Swapping side chains on a nanobody against an Ead/Ea22-like protein

The target is an Ead/Ea22-like family protein from Sinorhizobium sojae, possibly a single domain of it: MVTLEEKDAEIERLTQAVALARSTAREELFPEMSSRIKAEREQARRAALLEALTEAEMIGNRYLDSEPDRGHGALDVAHALIAKLEADQC

The starting nanobody, numbered sequentially along its chain: QVQLVESGGGSAQPGGSLRLSCAVSGSLSDDSIIGWFRQAPGKQRELVARISNVNGRTNYADSVKGRFTISRDNGWNTVYLQSNSLKPEDSAVYYCNVLDFDSSGGGLKSYWGQGTQVTVSS

In silico complex, binder last:
Amino acid sequence: MVTLEEKDAEIERLTQAVALARSTAREELFPEMSSRIKAEREQARRAALLEALTEAEMIGNRYLDSEPDRGHGALDVAHALIAKLEADQC
Amino acid sequence: QVQLVESGGGSAQPGGSLRLSCAVSGSLSDDSIIGWFRQAPGKQRELVARISNVNGRTNYADSVKGRFTISRDNGWNTVYLQSNSLKPEDSAVYYCNVLDFDSSGGGLKSYWGQGTQVTVSS
């Protein structure tokens, strides 16, 4: 039969072990979660930019033969956006 | 660096077919799109087709819809343009283009091939 003093000592030991484990897990988890969230946001931004570039190319293409000024405008915007993105390598 | 080499161009009769290939050397990230453009003499370069590595979507110019199919191999080393029901107005130099984001946080890079000639007799 375990005495009350032995139970209290074990509870104290386990309480301190849980507190340490929570502190350690929190520190290890927060940096990784922040890094993953930043990477996921950047990937979503890149995907959206590629879709927008494709749409701009499609718009410019539709107007090349029938309305060259409108086609040139959209294609010129797509090319300028590509050049800006290449210059903005970060 | 990524290098692109087009092949499969040549002469065809109206109604014929050609399969263009774009061999990609180097590695593309998952954040990239590949496509074909063409330029006929005295005309501006125009988009023919795009395929996205992001979501697998394809896009086609209205002038080629239903006749041309863009695809890629499983290894992403080769992108194809299957060109069916060819017409004289399809005669042009065909260029492969890649837009690729560096997966390590780099910027957008644009790569072009040297072009391959497609000539459809009138």

Nothing here was measured: every structure and every effect on binding is a computed prediction.

The first variant, F101Y/L108V, changes two residues in the binder's CDR3 loop. F101 rests against target R46, L49 and L50, and L108 against target I82. The variant shows far poorer predicted binding, so the starting design remains the running best. No reliable pose emerges. Adding a hydroxyl to one hydrophobic side chain or shortening the other could spoil the fit.

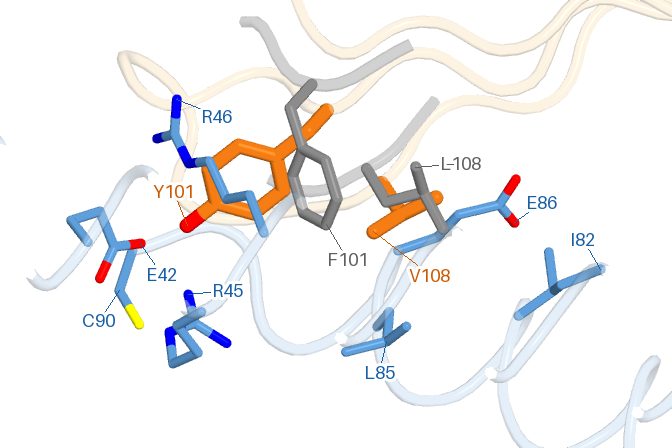
F101Y/L108V laid onto the starting pose, with old side chains gray, new ones orange and target residues, including R46, I82 and L85, blue. In every panel, a dashed line is a polar contact in that particular model; some don't hold up in repeat predictions, and the text doesn't count them.

Next comes R50Y/S103T. The binder's R50, in CDR2, leans on target T54 and forms a salt bridge with target E57, while S103 in CDR3 has no lasting contact. Predicted affinity trails that of the running best by a wide margin. The placement is uncertain, but tyrosine cannot supply the positive charge that paired with E57, a plausible cost.

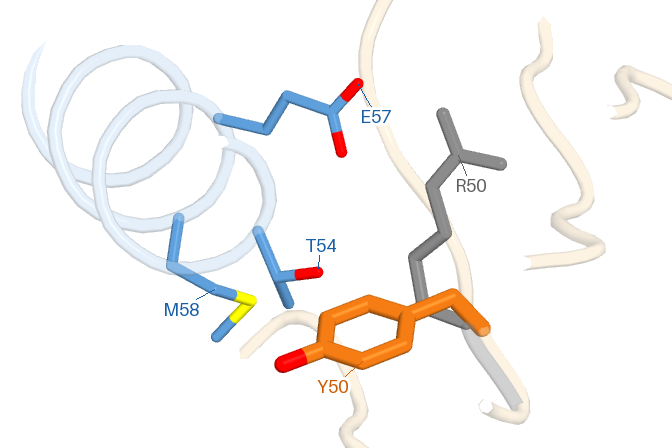
R50Y on the starting pose, with target T54, E57 and M58.

R57G/F101Y replaces the CDR2 arginine that pairs with target E51, along with the phenylalanine beside target R46, L49 and L50. Predicted binding goes down sharply. There is no dependable pose to inspect. Glycine gives up the salt bridge, though the tyrosine could be just as responsible.

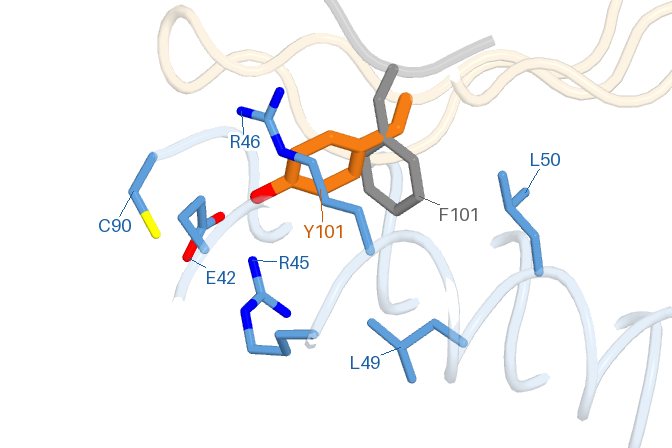
F101Y on the starting pose, near target R46, L49 and L50.

I33L/L108E alters the binder's I33, which sits in CDR1 against target L50, and L108, which touches target I82. With these swaps, the binder is expected to hold the target much more loosely. It finds no convincing position. Putting a charged glutamate against a hydrophobic isoleucine seems the likelier problem.

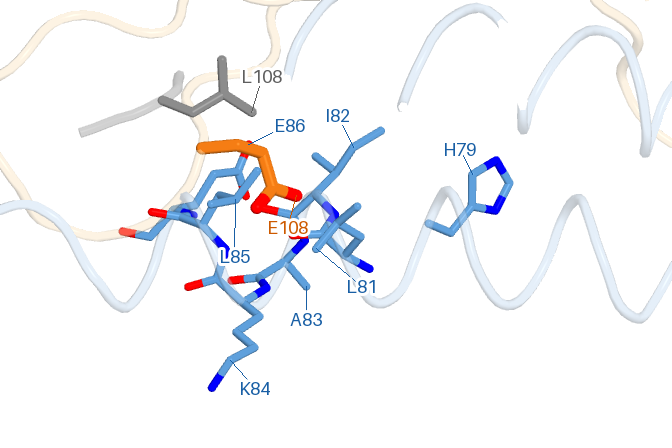
L108E on the starting pose, near target I82, L85 and E86.

In N59G/K109R, the old CDR2 asparagine lies against target T54, and the CDR3 lysine only grazes target E86. Under this variant, interaction with the target is predicted to be strongly disfavoured. The pose is unresolved. Glycine removes a packing side chain and may loosen the backbone, whereas arginine at least preserves the lysine's charge.

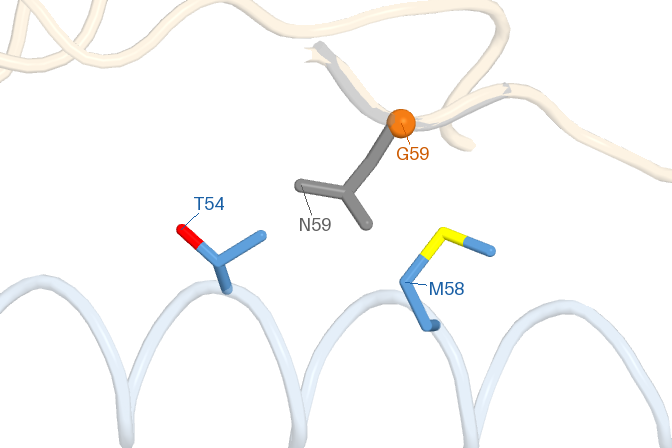
N59G on the starting pose, with target T54 and M58.

G105A/S110R changes CDR3 at G105, which has no regular partner on the target, and S110, which brushes target E86. The variant shows much poorer modelled binding. No trustworthy pose results, and such sparse original contacts do not explain the loss.

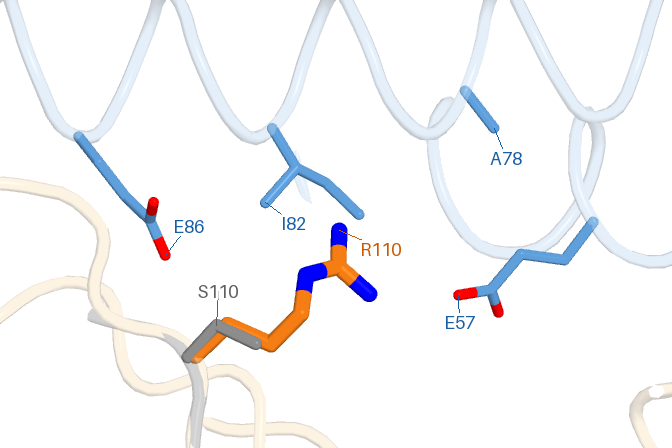
S110R on the starting pose, near target E57, I82 and E86.

I33R/N55D puts charges at the binder's I33, next to target L50, and at N55, a CDR2 residue hydrogen-bonded to target E51. Predicted affinity plainly trails that of the running best. Although the placement is doubtful, both swaps look mismatched: arginine replaces a hydrophobic contact, and aspartate could repel E51.

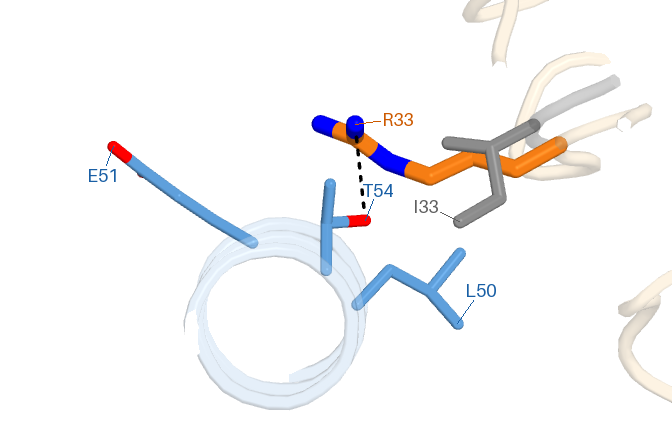
I33R with target L50, E51 and T54.

F101L/K109A trims the binder's ring at target R46, L49 and L50, and the lysine at the edge of target E86. Binding goes down steeply in the prediction, with no settled pose. Leucine may cover too little of the surface that phenylalanine did, but the lost lysine cannot be ruled out.

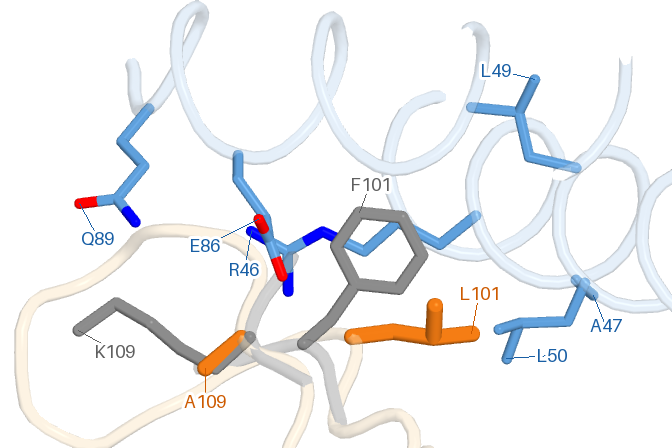
F101L/K109A on the starting pose, near target R46, L50 and E86.

I33L/L99R changes the binder's I33, on target L50, and its CDR3 residue L99, on target I82. With this pair, the binder is predicted to grip the target more tightly, and the variant becomes the running best. L33 keeps the L50 contact, while R99 still reaches I82 and adds a salt bridge to target E57. Arginine probably suits this spot because it combines a long hydrocarbon stem with a charged tip, though neither swap is tried alone. Elsewhere, binder R50 gains a hydrogen bond to target T54, binder D62 pairs with target R62 despite binder K65's like charge nearby, and binder D31 loses its salt bridge to target R46.

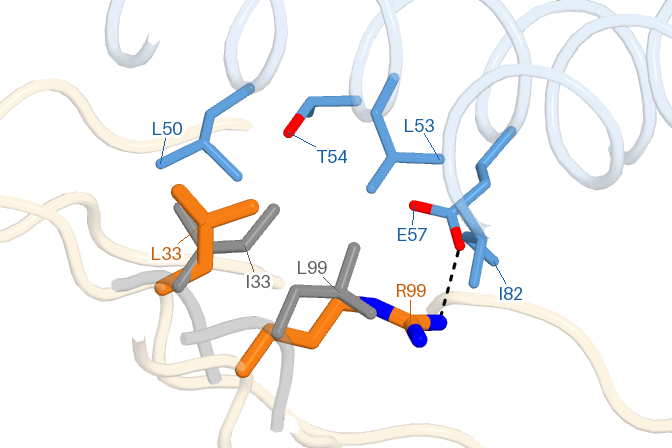
I33L/L99R with target L50, E57 and I82.

V54G/L108F is built on that design. The binder's V54, in CDR2, touches target A47, and L108 now lies against target L85, sharing a backbone hydrogen bond with it. The predicted interaction is heavily disfavoured. F108 contacts target L85, E86 and Q89 but lacks that bond to L85. G54 has no steady contact, and neighbouring N55 loses its hydrogen bond to target E51. Weaker CDR2 anchoring may outweigh anything the ring adds.

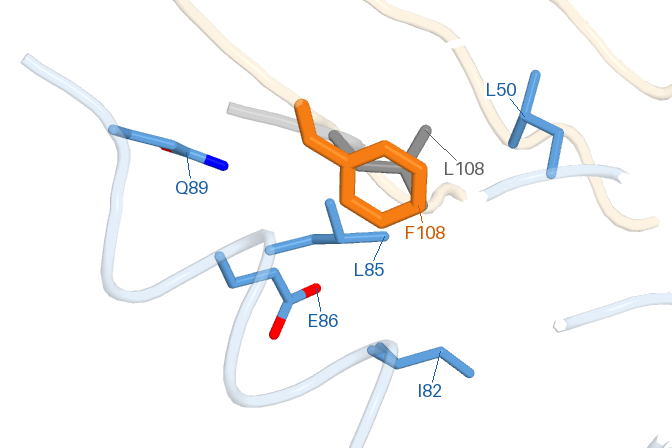
L108F with target L85, E86 and Q89.

L33F/G107V enlarges the binder's leucine at target L50 and a CDR3 glycine whose backbone bonds to that of target D88. The variant shows far poorer computed binding and no credible pose. The ring may crowd L50, or valine may resist a backbone shape that glycine allows.

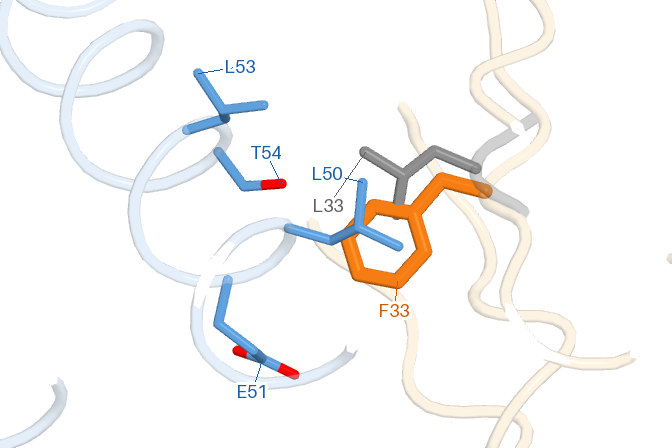
L33F with target L50, E51, L53 and T54.

N59F is a single swap at the binder asparagine resting on target T54. Its predicted affinity falls short of the running best. F59 touches the same threonine and gains no other partner, so the contacts offer little explanation. A small polar side chain may simply suit this site better.

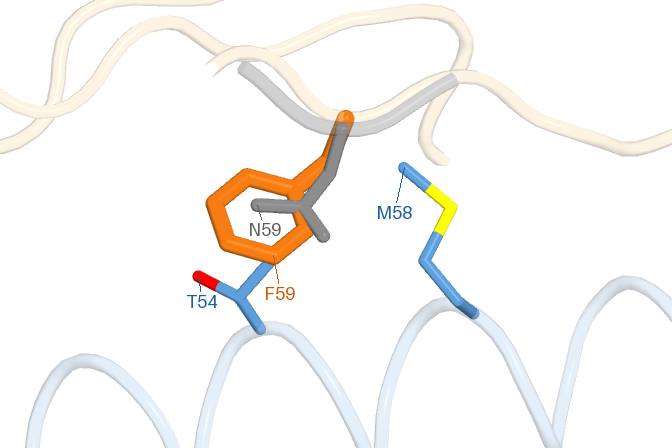
N59F with target T54 and M58.

F101R/L108V changes the binder's F101, now against target R46, L50 and L85, and L108, with its packing and backbone bond at target L85. Predicted binding drops a long way, and the pose is unreliable. Arginine would bring a like charge toward R46, and valine has less reach than leucine, so either could hurt.

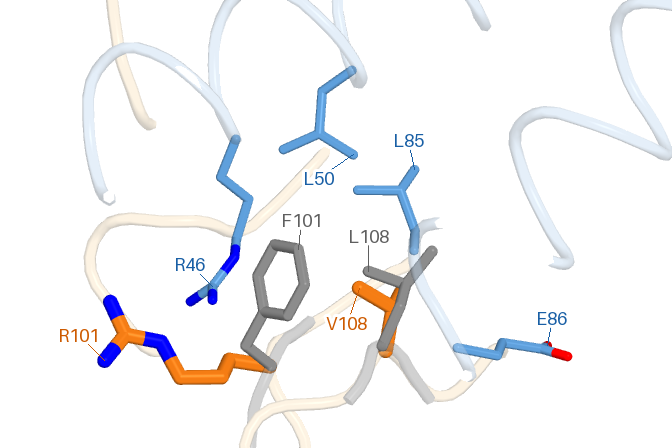
F101R/L108V with target R46, L50, L85 and E86.

D30Y/D31N replaces two CDR1 aspartates. D30 has no persistent contact, and D31 only skims target Q43, R46 and L50. With both swaps, the binder is expected to bind more tightly, making this the running best. Y30 settles against target Q43, while N31 hydrogen-bonds to the Q43 backbone and touches target A47. Unlike aspartate, asparagine can donate a hydrogen bond from its side chain, and tyrosine offers a broad packing face. Together they appear to put an underused loop to work.

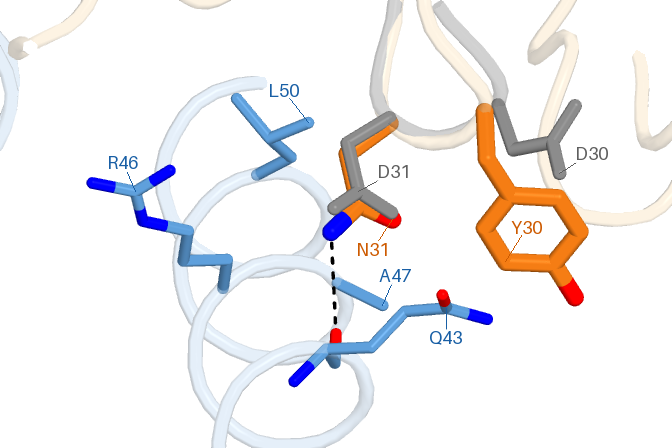
D30Y/D31N with target Q43, R46, A47 and L50.

V54F enlarges the CDR2 valine that touches target A47. The predicted interaction is favoured, and the swap joins the running best. F54 spans target A47, L50 and E51, probably because the small alanine leaves room for a ring to lie along the helix. The gain comes even though binder G106 and G107 lose backbone hydrogen bonds to target R46 and D88.

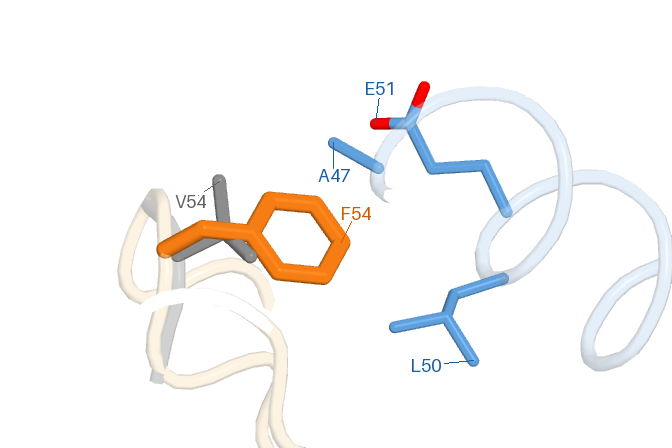
V54F with target A47, L50 and E51.

R50M/F54I swaps the binder's R50, which engages target T54 and E57, and F54, which covers target A47, L50 and E51. The variant shows much poorer predicted binding. M50 scarcely reaches T54 and can form neither the hydrogen bond nor the salt bridge, while I54 retains only A47. Both losses probably contribute.

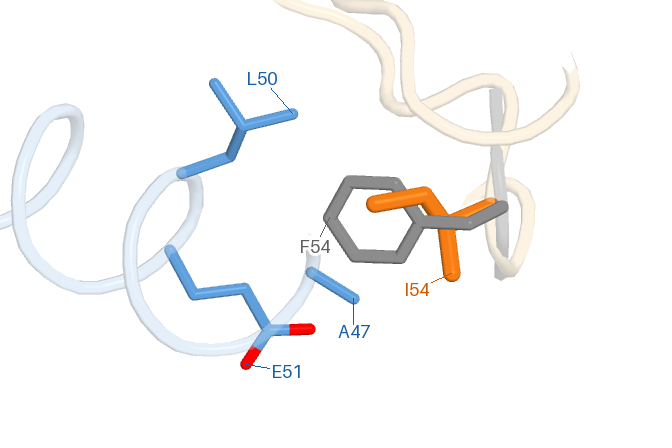
F54I with target A47, L50 and E51.

S32K/F54Q changes a CDR1 serine at the fringe of target L50, together with the ring across target A47, L50 and E51. Expected affinity lags far behind that of the running best. K32 adds no real contact, and Q54 touches only A47. The lost aromatic coverage is a likely cause, although the lysine may also matter.

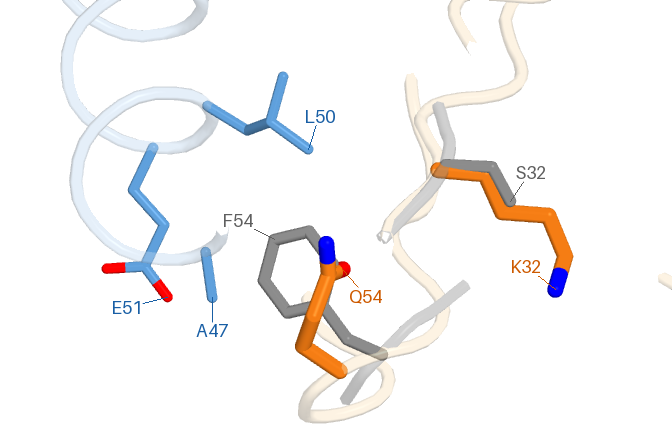
S32K/F54Q with target A47, L50 and E51.

G106Y puts a ring on a CDR3 glycine that lightly brushes target R46, D88 and Q89. Modelled binding goes down markedly. Y106 makes only glancing contact with R46 and D88, and binder L108 comes away from target L50. The loop may need glycine's flexibility to seat that leucine.

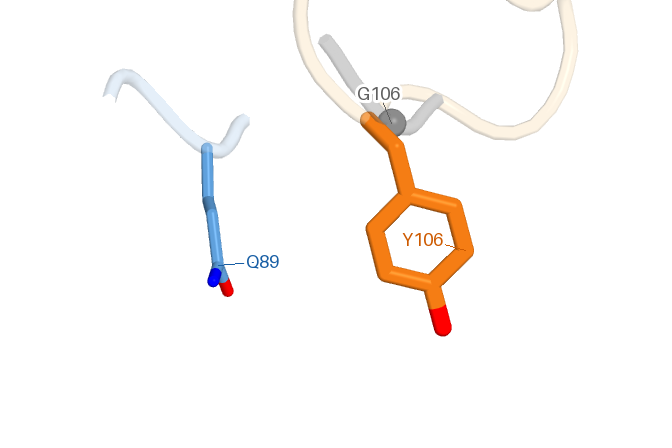
G106Y beside target Q89.

N55D/F101Y alters the binder's hydrogen bond donor to target E51 and its ring against target R46, L50 and L85. With these in place, the binder is predicted to bind far more loosely. Y101 keeps that packing and adds a hydrogen bond to target D88. However, D55 has no stable contact, binder F54 leaves target E51, and binder L108 trades target L50 for I82. Repulsion between D55 and E51 is a reasonable suspect, but the tyrosine's share is unknown.

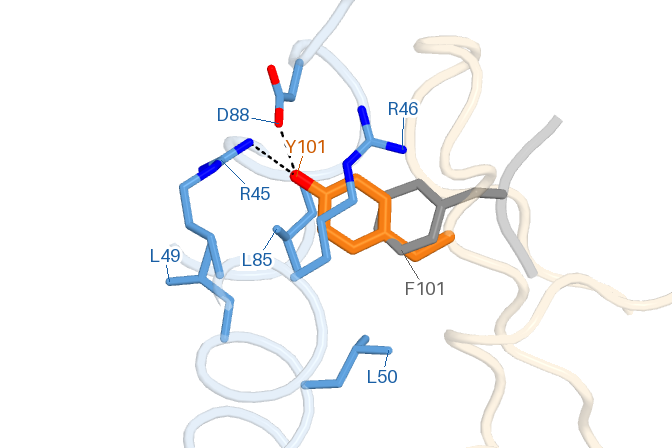
F101Y with target R46, L50, L85 and D88.

The best design overall carries D30Y/D31N/I33L/V54F/L99R. It is predicted to bind far better than the start, with a confidently modelled interface: QVQLVESGGGSAQPGGSLRLSCAVSGSLSYNSLIGWFRQAPGKQRELVARISNFNGRTNYADSVKGRFTISRDNGWNTVYLQSNSLKPEDSAVYYCNVRDFDSSGGGLKSYWGQGTQVTVSS

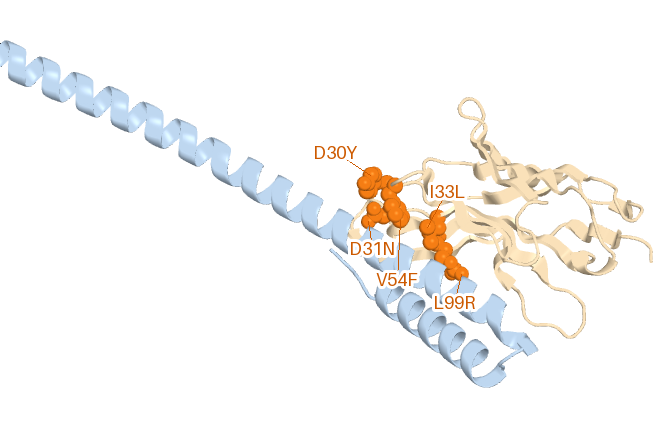
The final complex, target pale blue and binder pale orange, with side chains that differ from the start as orange spheres.

The predictions favor hydrophobic cover around target L50 and L85, supplied by binder L33, F54, F101 and L108. The clearest single lesson is the aromatic ring at binder position 54, reaching from target A47 to E51. Beside this patch, the target's acids suit positive charges and hydrogen bond donors: binder R50 and R99 for E57, and binder N55 for E51. Binder Y30 and N31 provide a ring and a neutral donor at target Q43, while framework residues Q44, L47 and D62 meet target L64, M58 and R62.

The predictions argue against bulky rings at binder positions 59 and 106. Less directly, since these swaps came in pairs, they also discourage an acid at binder 55, losing the charge of R50, and replacing F101 or L108. An added contact offers little if the neighbouring residues lose theirs.